Researcher: The target is a polymerase nucleotidyl transferase domain-containing protein from Bacillota, or possibly one domain of it: MAPSIDQIVKGISIVAQEYPIKKAELFGSLARGQGRPDSDVDLLVEFTTPRVSLLTLNGVKYRLEELLGTEVDVVHGPLPKSSILEIDKRISVYGA

The starting binder is a nanobody, numbered sequentially along its chain: EVQLQESGGGLVQAGGSLRLSCAASGRTISIHAVGWFRQAPGKEREFVAEITLRRGRTYYADSVKGRFTISRDNAKNTVYLQMNSLKPEDTAVYYCAADGPGDEDADYWGQGTQVTVSS

Here is the predicted structure of the unmutated complex.
């Protein structure tokens, strides 16, 4: 079963105590209210540091998967203006 | 600064096993996590496994779950990747990577070690 928005918020709050997360937004099917039991959790995540290692990105992804029980995709934000990733709806799940 | 040295690669038949080692030297007390990535010819580098050194959490790519095990020996400043039930698809150069505490997030990379799995 796909996690609720509240479960995602709680999960990211725990992970933010372990990683330098500045803010995170949910996007994709769950943000549009079109989630299925096998839907990924798609997150756009900004960090407090200007560089973020591949190990940090994977650590955040897999820690959240452990907490939420579903597949998580982490996109390193903010999106550049030239990004081909189109995000039509975002829901804030951490930070301002 | 941290230097990483991989070892343990080689040629093995499908179904076999290898153990890779990643020995760390330099400012090793500042390492937060160590991981393994791999790159097959003509493909992008992909994540394989990661271990956090303080809490010992382990993470694996779906393609290797149940077959590979990452572990550490803090007394030797060494992280291991035990690779069992190897498949030709596992053929790649395997890279060790390390990351420091959150305030100084940086990747350190080894030179890579070749793993070749024959059918």
């Amino acid at each position: 079963m796909a996690p609720s928005i509240d479960q995602i918020v709680k999960g990211i709050s725990i992970v933010a105590q372990e990683y330098p997360i500045k803010k995170a937004e949910l996007f994709g099917s769950l943000a549009r209210g079109q989630g299925r039991p096998d839907s990924d959790v798609d997150l756009l995540v900004e960090f407090t540091t200007p560089r973020v290692s591949l190990l940090t990105l994977n650590g955040v992804k897999y820690r959240l998967e452990e907490l939420l029980g579903t597949e998580v995709d982490v996109v390193h934000g903010p999106l550049p203006k030239s990004s081909i990733l189109e995000i039509d709806k975002r829901i804030s799940v951490y930070g301002a | 600064e941290v230097q990483l040295q991989e070892s343990g690669g080689g040629l093995v038949q499908a179904g076999g096993s290898l153990r890779l080692s990643c020995a760390a030297s330099g400012r090793t007390i500042s390492i937060h996590a160590v991981g393994w990535f791999r790159q097959a010819p003509g493909k992008e580098r992909e994540f394989v496994a990661e271990i956090t050194l303080r809490r010992g959490r382990t993470y694996y790519a779906d393609s290797v779950k149940g077959r590979f095990t990452i572990s550490r020996d803090n007394a030797k400043n060494t992280v291991y990747l035990q690779m069992n039930s190897l498949k030709p698809e596992d053929t790649a150069v395997y890279y060790c990577a390390a990351d420091g505490p959150g305030d100084e997030d940086a990747d350190y990379w080894g030179q890579g070690t070749q793993v070749t799995v024959s059918s």

Where does it sit?

Modeller: On a site around the target's helical residues L54 to E66, with E18 and neighbouring loops. The binder's framework residues F37 and W109 rest on target L54, F37 also on L55, and F47 on N58 and Y62. In CDR2, binder R57 forms a salt bridge with target E18. All structures and effects here are unverified predictions from a model, not measurements.

Researcher: Binder G35, in CDR1, just grazes target L55. With G35H, would you expect a stronger or weaker binder?

Modeller: Much weaker, by prediction, with no reliable binding pose. Glycine has no side chain, so a histidine ring may crowd out that leucine.

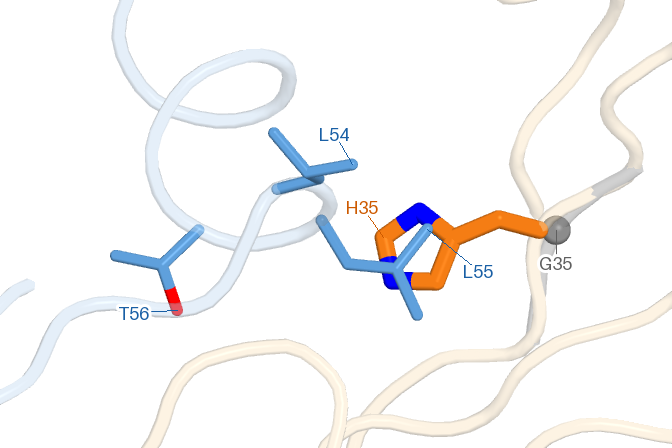
G35H overlaid on the parent pose by target L54, L55 and T56, with the old side chain gray, the new one orange and target residues blue. Throughout, dashed lines are the polar contacts of just the one model drawn; the discussion ignores those that don't recur across predictions.

Researcher: Binder V34 also brushes target L55. If we make V34L/G35S, do we lose affinity?

Modeller: Yes, predicted affinity falls sharply, and the model cannot place the mutant. Even serine may be too large at 35, though V34L could share the blame.

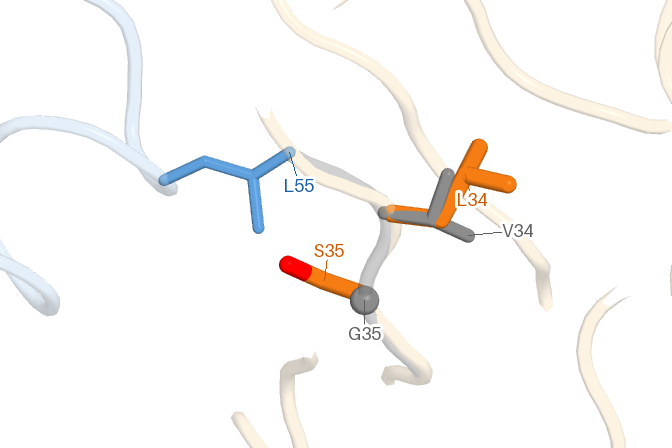
V34L/G35S overlaid on the parent pose near target L55.

Researcher: Binder Y59, in CDR2, lies against target Y62. Binder D107, in CDR3, contacts target S53 and hydrogen-bonds to the L54 backbone. Is Y59D/D107M harmful or helpful?

Modeller: Very harmful in the prediction, which finds no dependable pose. An aromatic contact is removed and methionine cannot replace aspartate's hydrogen bond, so either might be responsible.

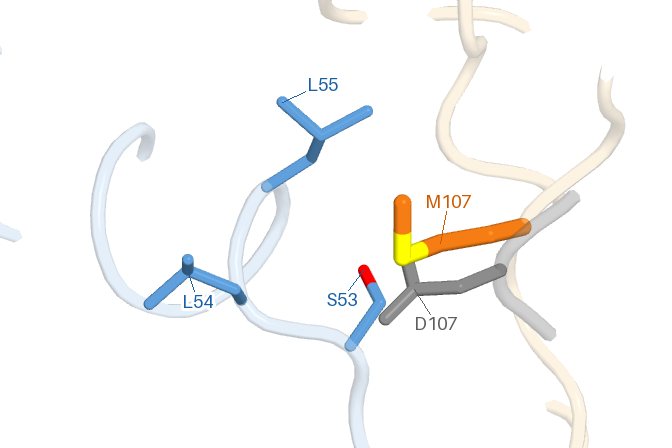
D107M beside target S53, L54 and L55.

Researcher: Back at binder G35, by target L55, is the G35V mutant predicted to bind more strongly?

Modeller: No, it appears to bind far more weakly, without a settled pose. A hydrophobic side chain might seem to suit leucine, but there is probably no room for it.

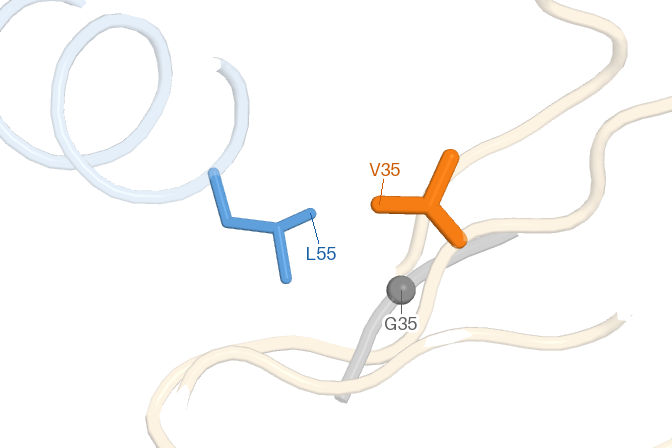
G35V next to target L55.

Researcher: Take Y59D alone, replacing the binder's ring against target Y62. Stronger or weaker?

Modeller: Far weaker, in the model, and the pose is again uncertain. This mutation is enough by itself. Aspartate offers little packing surface and may be repelled by nearby target E66.

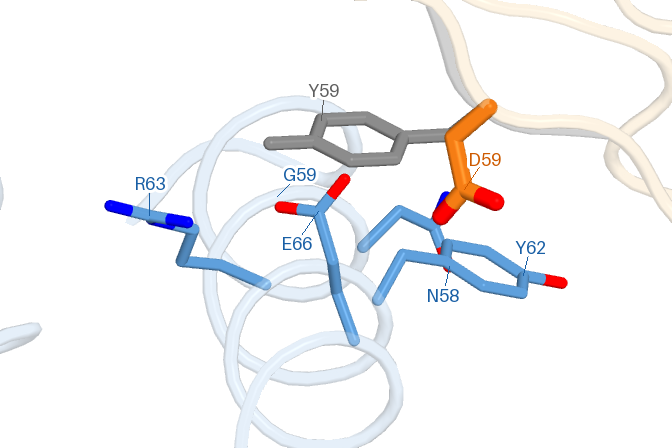
Y59D overlaid on the parent pose among target N58, G59, Y62, R63 and E66.

Researcher: Y59K/D107E alters the binder's contacts with target Y62, S53 and L54. Do we lose affinity?

Modeller: Yes, the computed loss is large, with no convincing pose. Positive charge may suit 59 no better than negative, or glutamate may be too long for the backbone bond at 107.

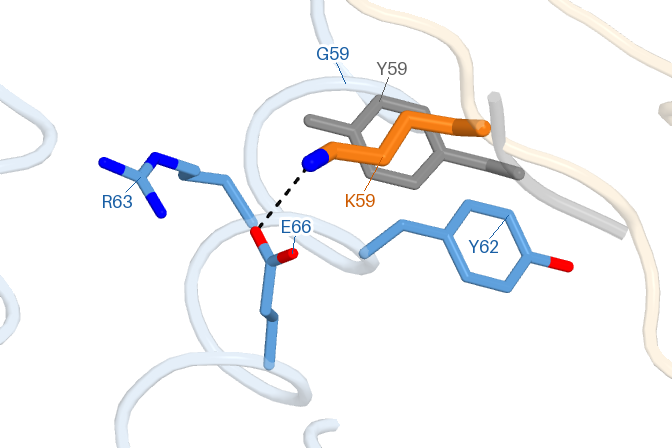
Y59K near target G59, Y62, R63 and E66.

Researcher: And Y59A/D107L, at those same contacts: harmful or helpful?

Modeller: Harmful, apparently, though the predicted drop is less severe. The pose remains unresolved. Alanine presumably covers little of target Y62, and leucine's side chain cannot hydrogen-bond.

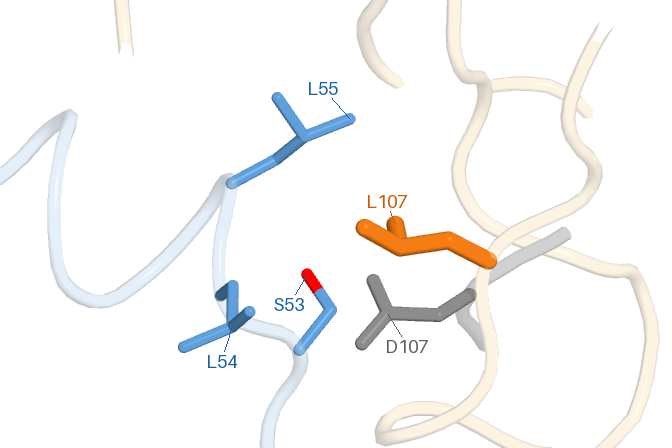
D107L beside target S53, L54 and L55.

Researcher: Binder A97, in CDR3, lightly touches target L55. Is A97Y predicted to bind more strongly?

Modeller: No, much more weakly, and no clear pose emerges. The space around that leucine is probably too tight for tyrosine.

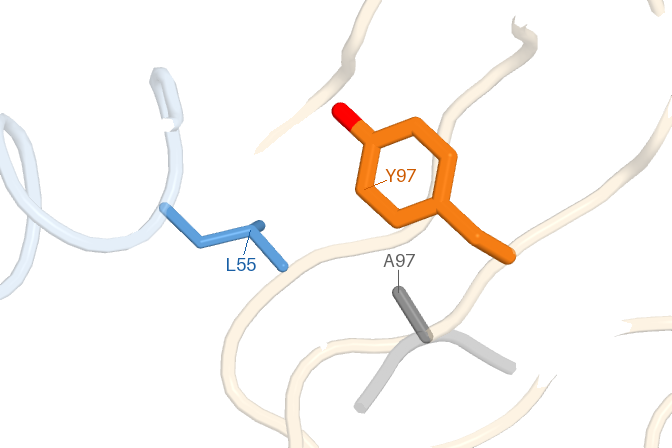
A97Y next to target L55.

Researcher: Binder A33, in CDR1, skims target L55, while binder Y59 meets target Y62. Would A33R/Y59L be stronger or weaker?

Modeller: Stronger, by prediction, so it becomes the parent sequence. R33 lies against target Y19 and hydrogen-bonds to T56, while L59 fits against target G59, Y62, R63 and E66. Binder E50 trades its contact with target L55 for a hydrogen bond to Y19, and binder A61 reaches target Y62. Arginine's reach and leucine's compact, nonpolar shape could both contribute.

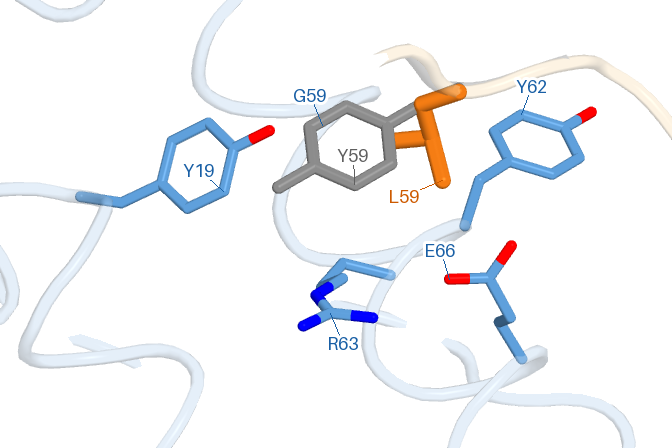
Y59L near target Y19, G59, Y62, R63 and E66, with the old binder overlaid on the new pose.

Researcher: E50N/L59E changes the binder residues bonded to target Y19 and nestled by target Y62. Do we lose affinity?

Modeller: Yes, modelled affinity drops steeply, leaving no trustworthy pose. That echoes the earlier charged residues at 59, although shorter, neutral N50 might also miss Y19.

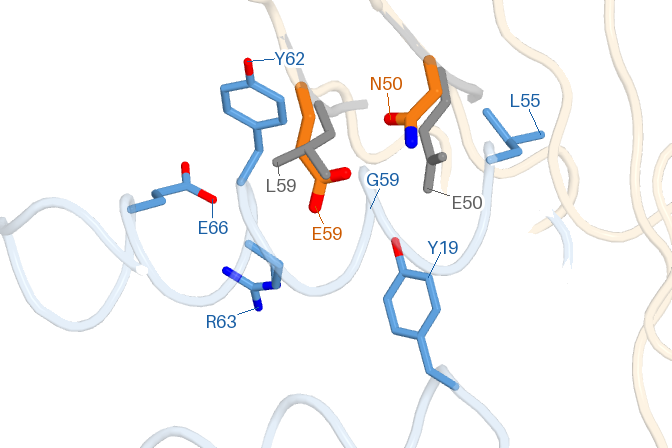
E50N/L59E near target Y19, L55, G59, Y62, R63 and E66.

Researcher: In CDR3, binder D99 hydrogen-bonds to target S53 and contacts L55, while binder D103 hardly reaches target T49. Is D99G/D103E harmful or helpful?

Modeller: Very harmful, the model suggests, and it cannot settle on a pose. I suspect D99G, which removes an anchoring side chain, but it is not isolated here.

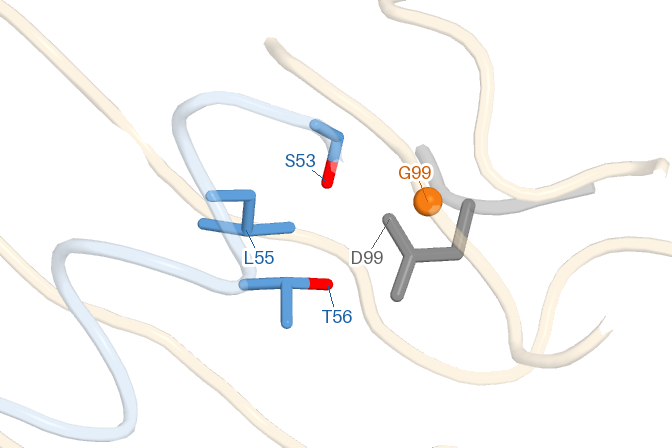
D99G by target S53, L55 and T56.

Researcher: Binder R55, in CDR2, and G102, in CDR3, have no lasting target contact. Is R55G/G102D predicted to bind more strongly?

Modeller: Yes, it appears to, and it becomes the parent sequence. Neither new residue holds a steady contact, although binder R57 now also packs against target E18. The contacts don't really explain the gain.

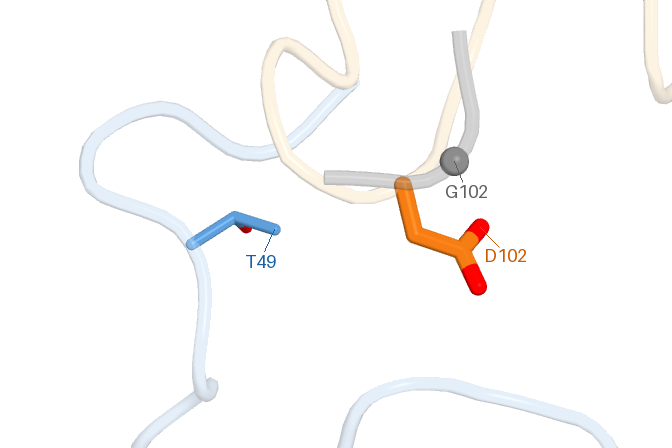
G102D with target T49.

Researcher: Binder D105 rests on target V52, hydrogen-bonds to S53 and T56, and pairs backbones with S53. Binder A106 grazes target R51 and S53. Would D105T/A106Q be stronger or weaker?

Modeller: Neither; it is predicted to be comparable, and the parent sequence stays. T105 keeps only the V52 contact, and Q106 makes no steady one. D105's hydrogen bonds may therefore add little overall.

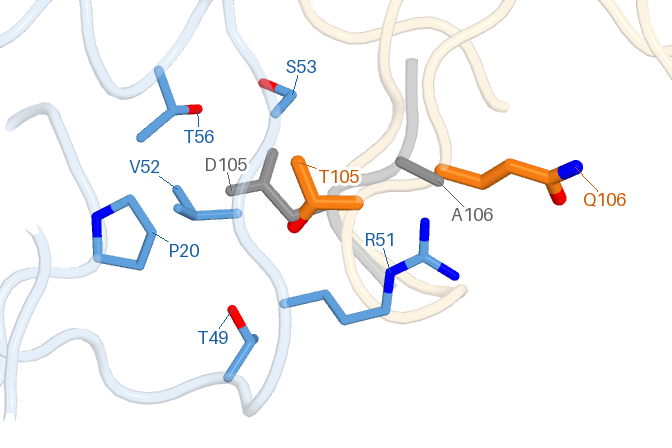
D105T/A106Q near target P20, T49, R51, V52, S53 and T56.

Researcher: D99G/D105E changes two binder aspartates that hydrogen-bond to target S53. Do we lose affinity?

Modeller: Yes, predicted affinity falls a long way. G99 only brushes target L55 and E105 loses steady contact. Binder D103 and D107 pick up hydrogen bonds to target T56 and S53 respectively, evidently without compensating. D99G is again the suspect, though E105 may contribute.

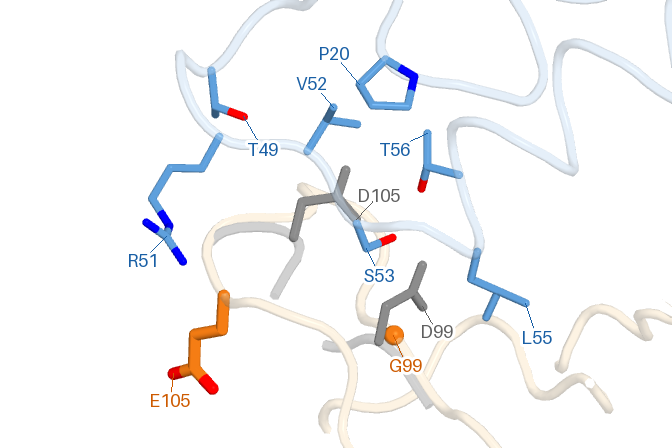
D99G/D105E near target P20, T49, R51, V52, S53, L55 and T56.

Researcher: Binder R33 engages target Y19 and T56, and binder G35 borders target L55. Is R33F/G35W harmful or helpful?

Modeller: Severely harmful in the model, with no credible pose. Tryptophan probably cannot fit where smaller residues seem not to, and arginine's hydrogen bonding goes too.

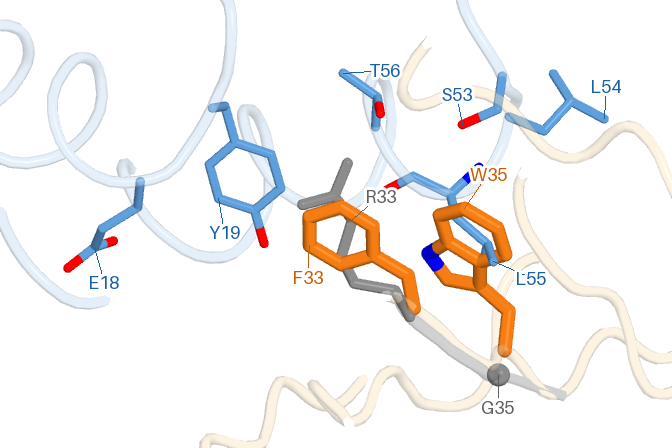
R33F/G35W overlaid on the parent pose by target E18, Y19, S53, L54, L55 and T56.

Researcher: D105G removes the binder side chain touching target V52, S53 and T56. Is that mutant predicted to bind more strongly?

Modeller: Yes, it appears stronger and becomes the parent sequence. G105 keeps the backbone bond with target S53, while binder E104 now rests on target P50 and pairs backbones with R51. Glycine's flexibility may let CDR3 lie along the target loop in a way the larger residues do not.

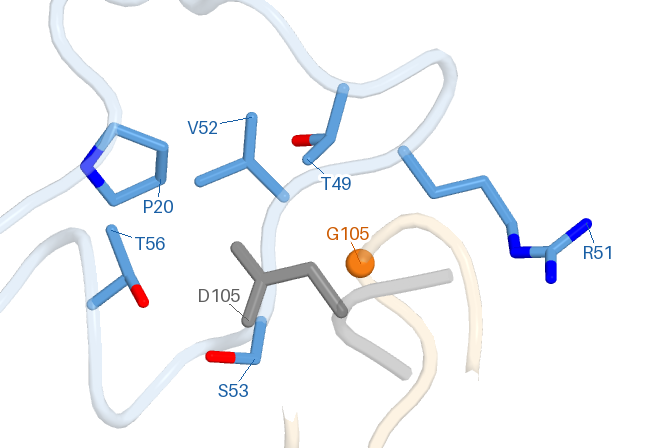
D105G near target P20, T49, R51, V52, S53 and T56.

Researcher: Then take binder E104, against target P50 and R51. Would E104G be stronger or weaker?

Modeller: Neither; predicted binding is about the same, so E104 stays. The P50 contact goes, as does a hydrogen bond from binder R57 to target Y19, but the backbone bond with R51 survives. The main chain seems to matter most here.

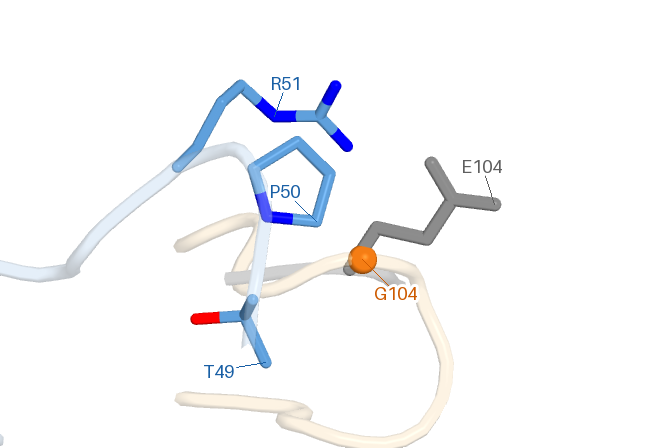
E104G by target T49, P50 and R51.

Researcher: Binder R33 lies on target Y19 and hydrogen-bonds to T56 and the E18 backbone. With R33F alone, do we lose affinity?

Modeller: Yes, predicted affinity falls. F33 still packs against Y19 but makes neither hydrogen bond, and binder R57 loses its bond to Y19. This suggests that arginine's polar tip matters as well as its packing.

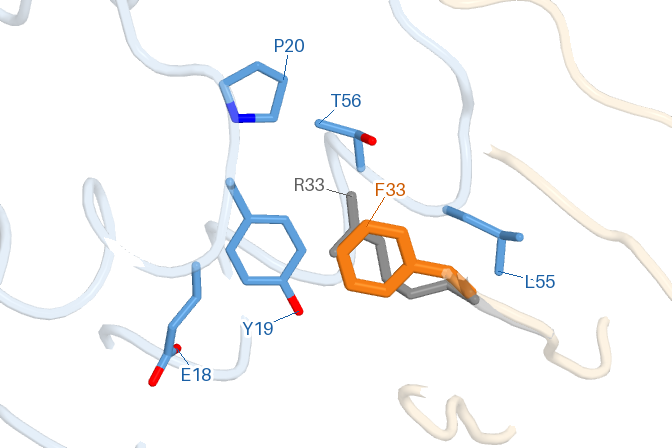
R33F near target E18, Y19, P20, L55 and T56.

Researcher: Which design comes out best overall?

Modeller: The one carrying A33R/R55G/Y59L/G102D/D105G: EVQLQESGGGLVQAGGSLRLSCAASGRTISIHRVGWFRQAPGKEREFVAEITLRGGRTLYADSVKGRFTISRDNAKNTVYLQMNSLKPEDTAVYYCAADGPDDEGADYWGQGTQVTVSS

It is predicted to bind far better than the start, with moderate confidence in its interface.

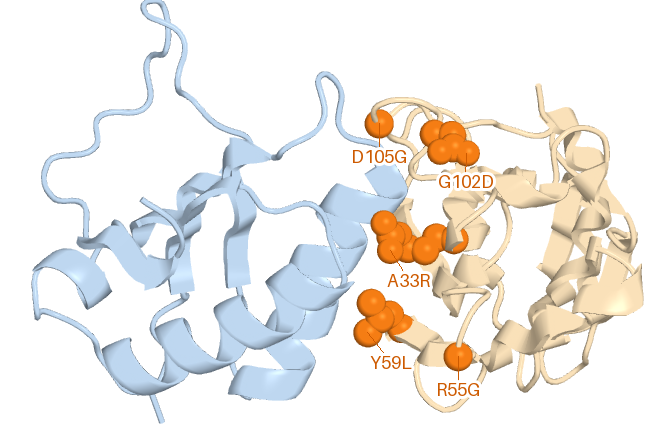
The final complex, with the target pale blue, the binder pale orange and side chains that differ from the start as orange spheres.

Researcher: So what does this target want from a binder?

Modeller: The predictions favor a close hydrophobic fit with polar anchors around it. Binder F37 and W109 cover the target's L54 and L55 patch, with small G35 and A97 apparently leaving room. Binder F47, L59 and A61 surround target Y62, and uncharged leucine features in the best design at 59.

Around target E18 and Y19, they favor arginine at binder 33, supported by E50 and R57. Along target R51 to T56, they favor backbone pairing through binder 104 and a flexible G105, with short hydrogen-bonding aspartates at 99 and 107, although neither aspartate is changed alone.

They argue against any side chain at binder 35, bulk at 97, charge at 59, and giving up R33's hydrogen bonds for an aromatic ring.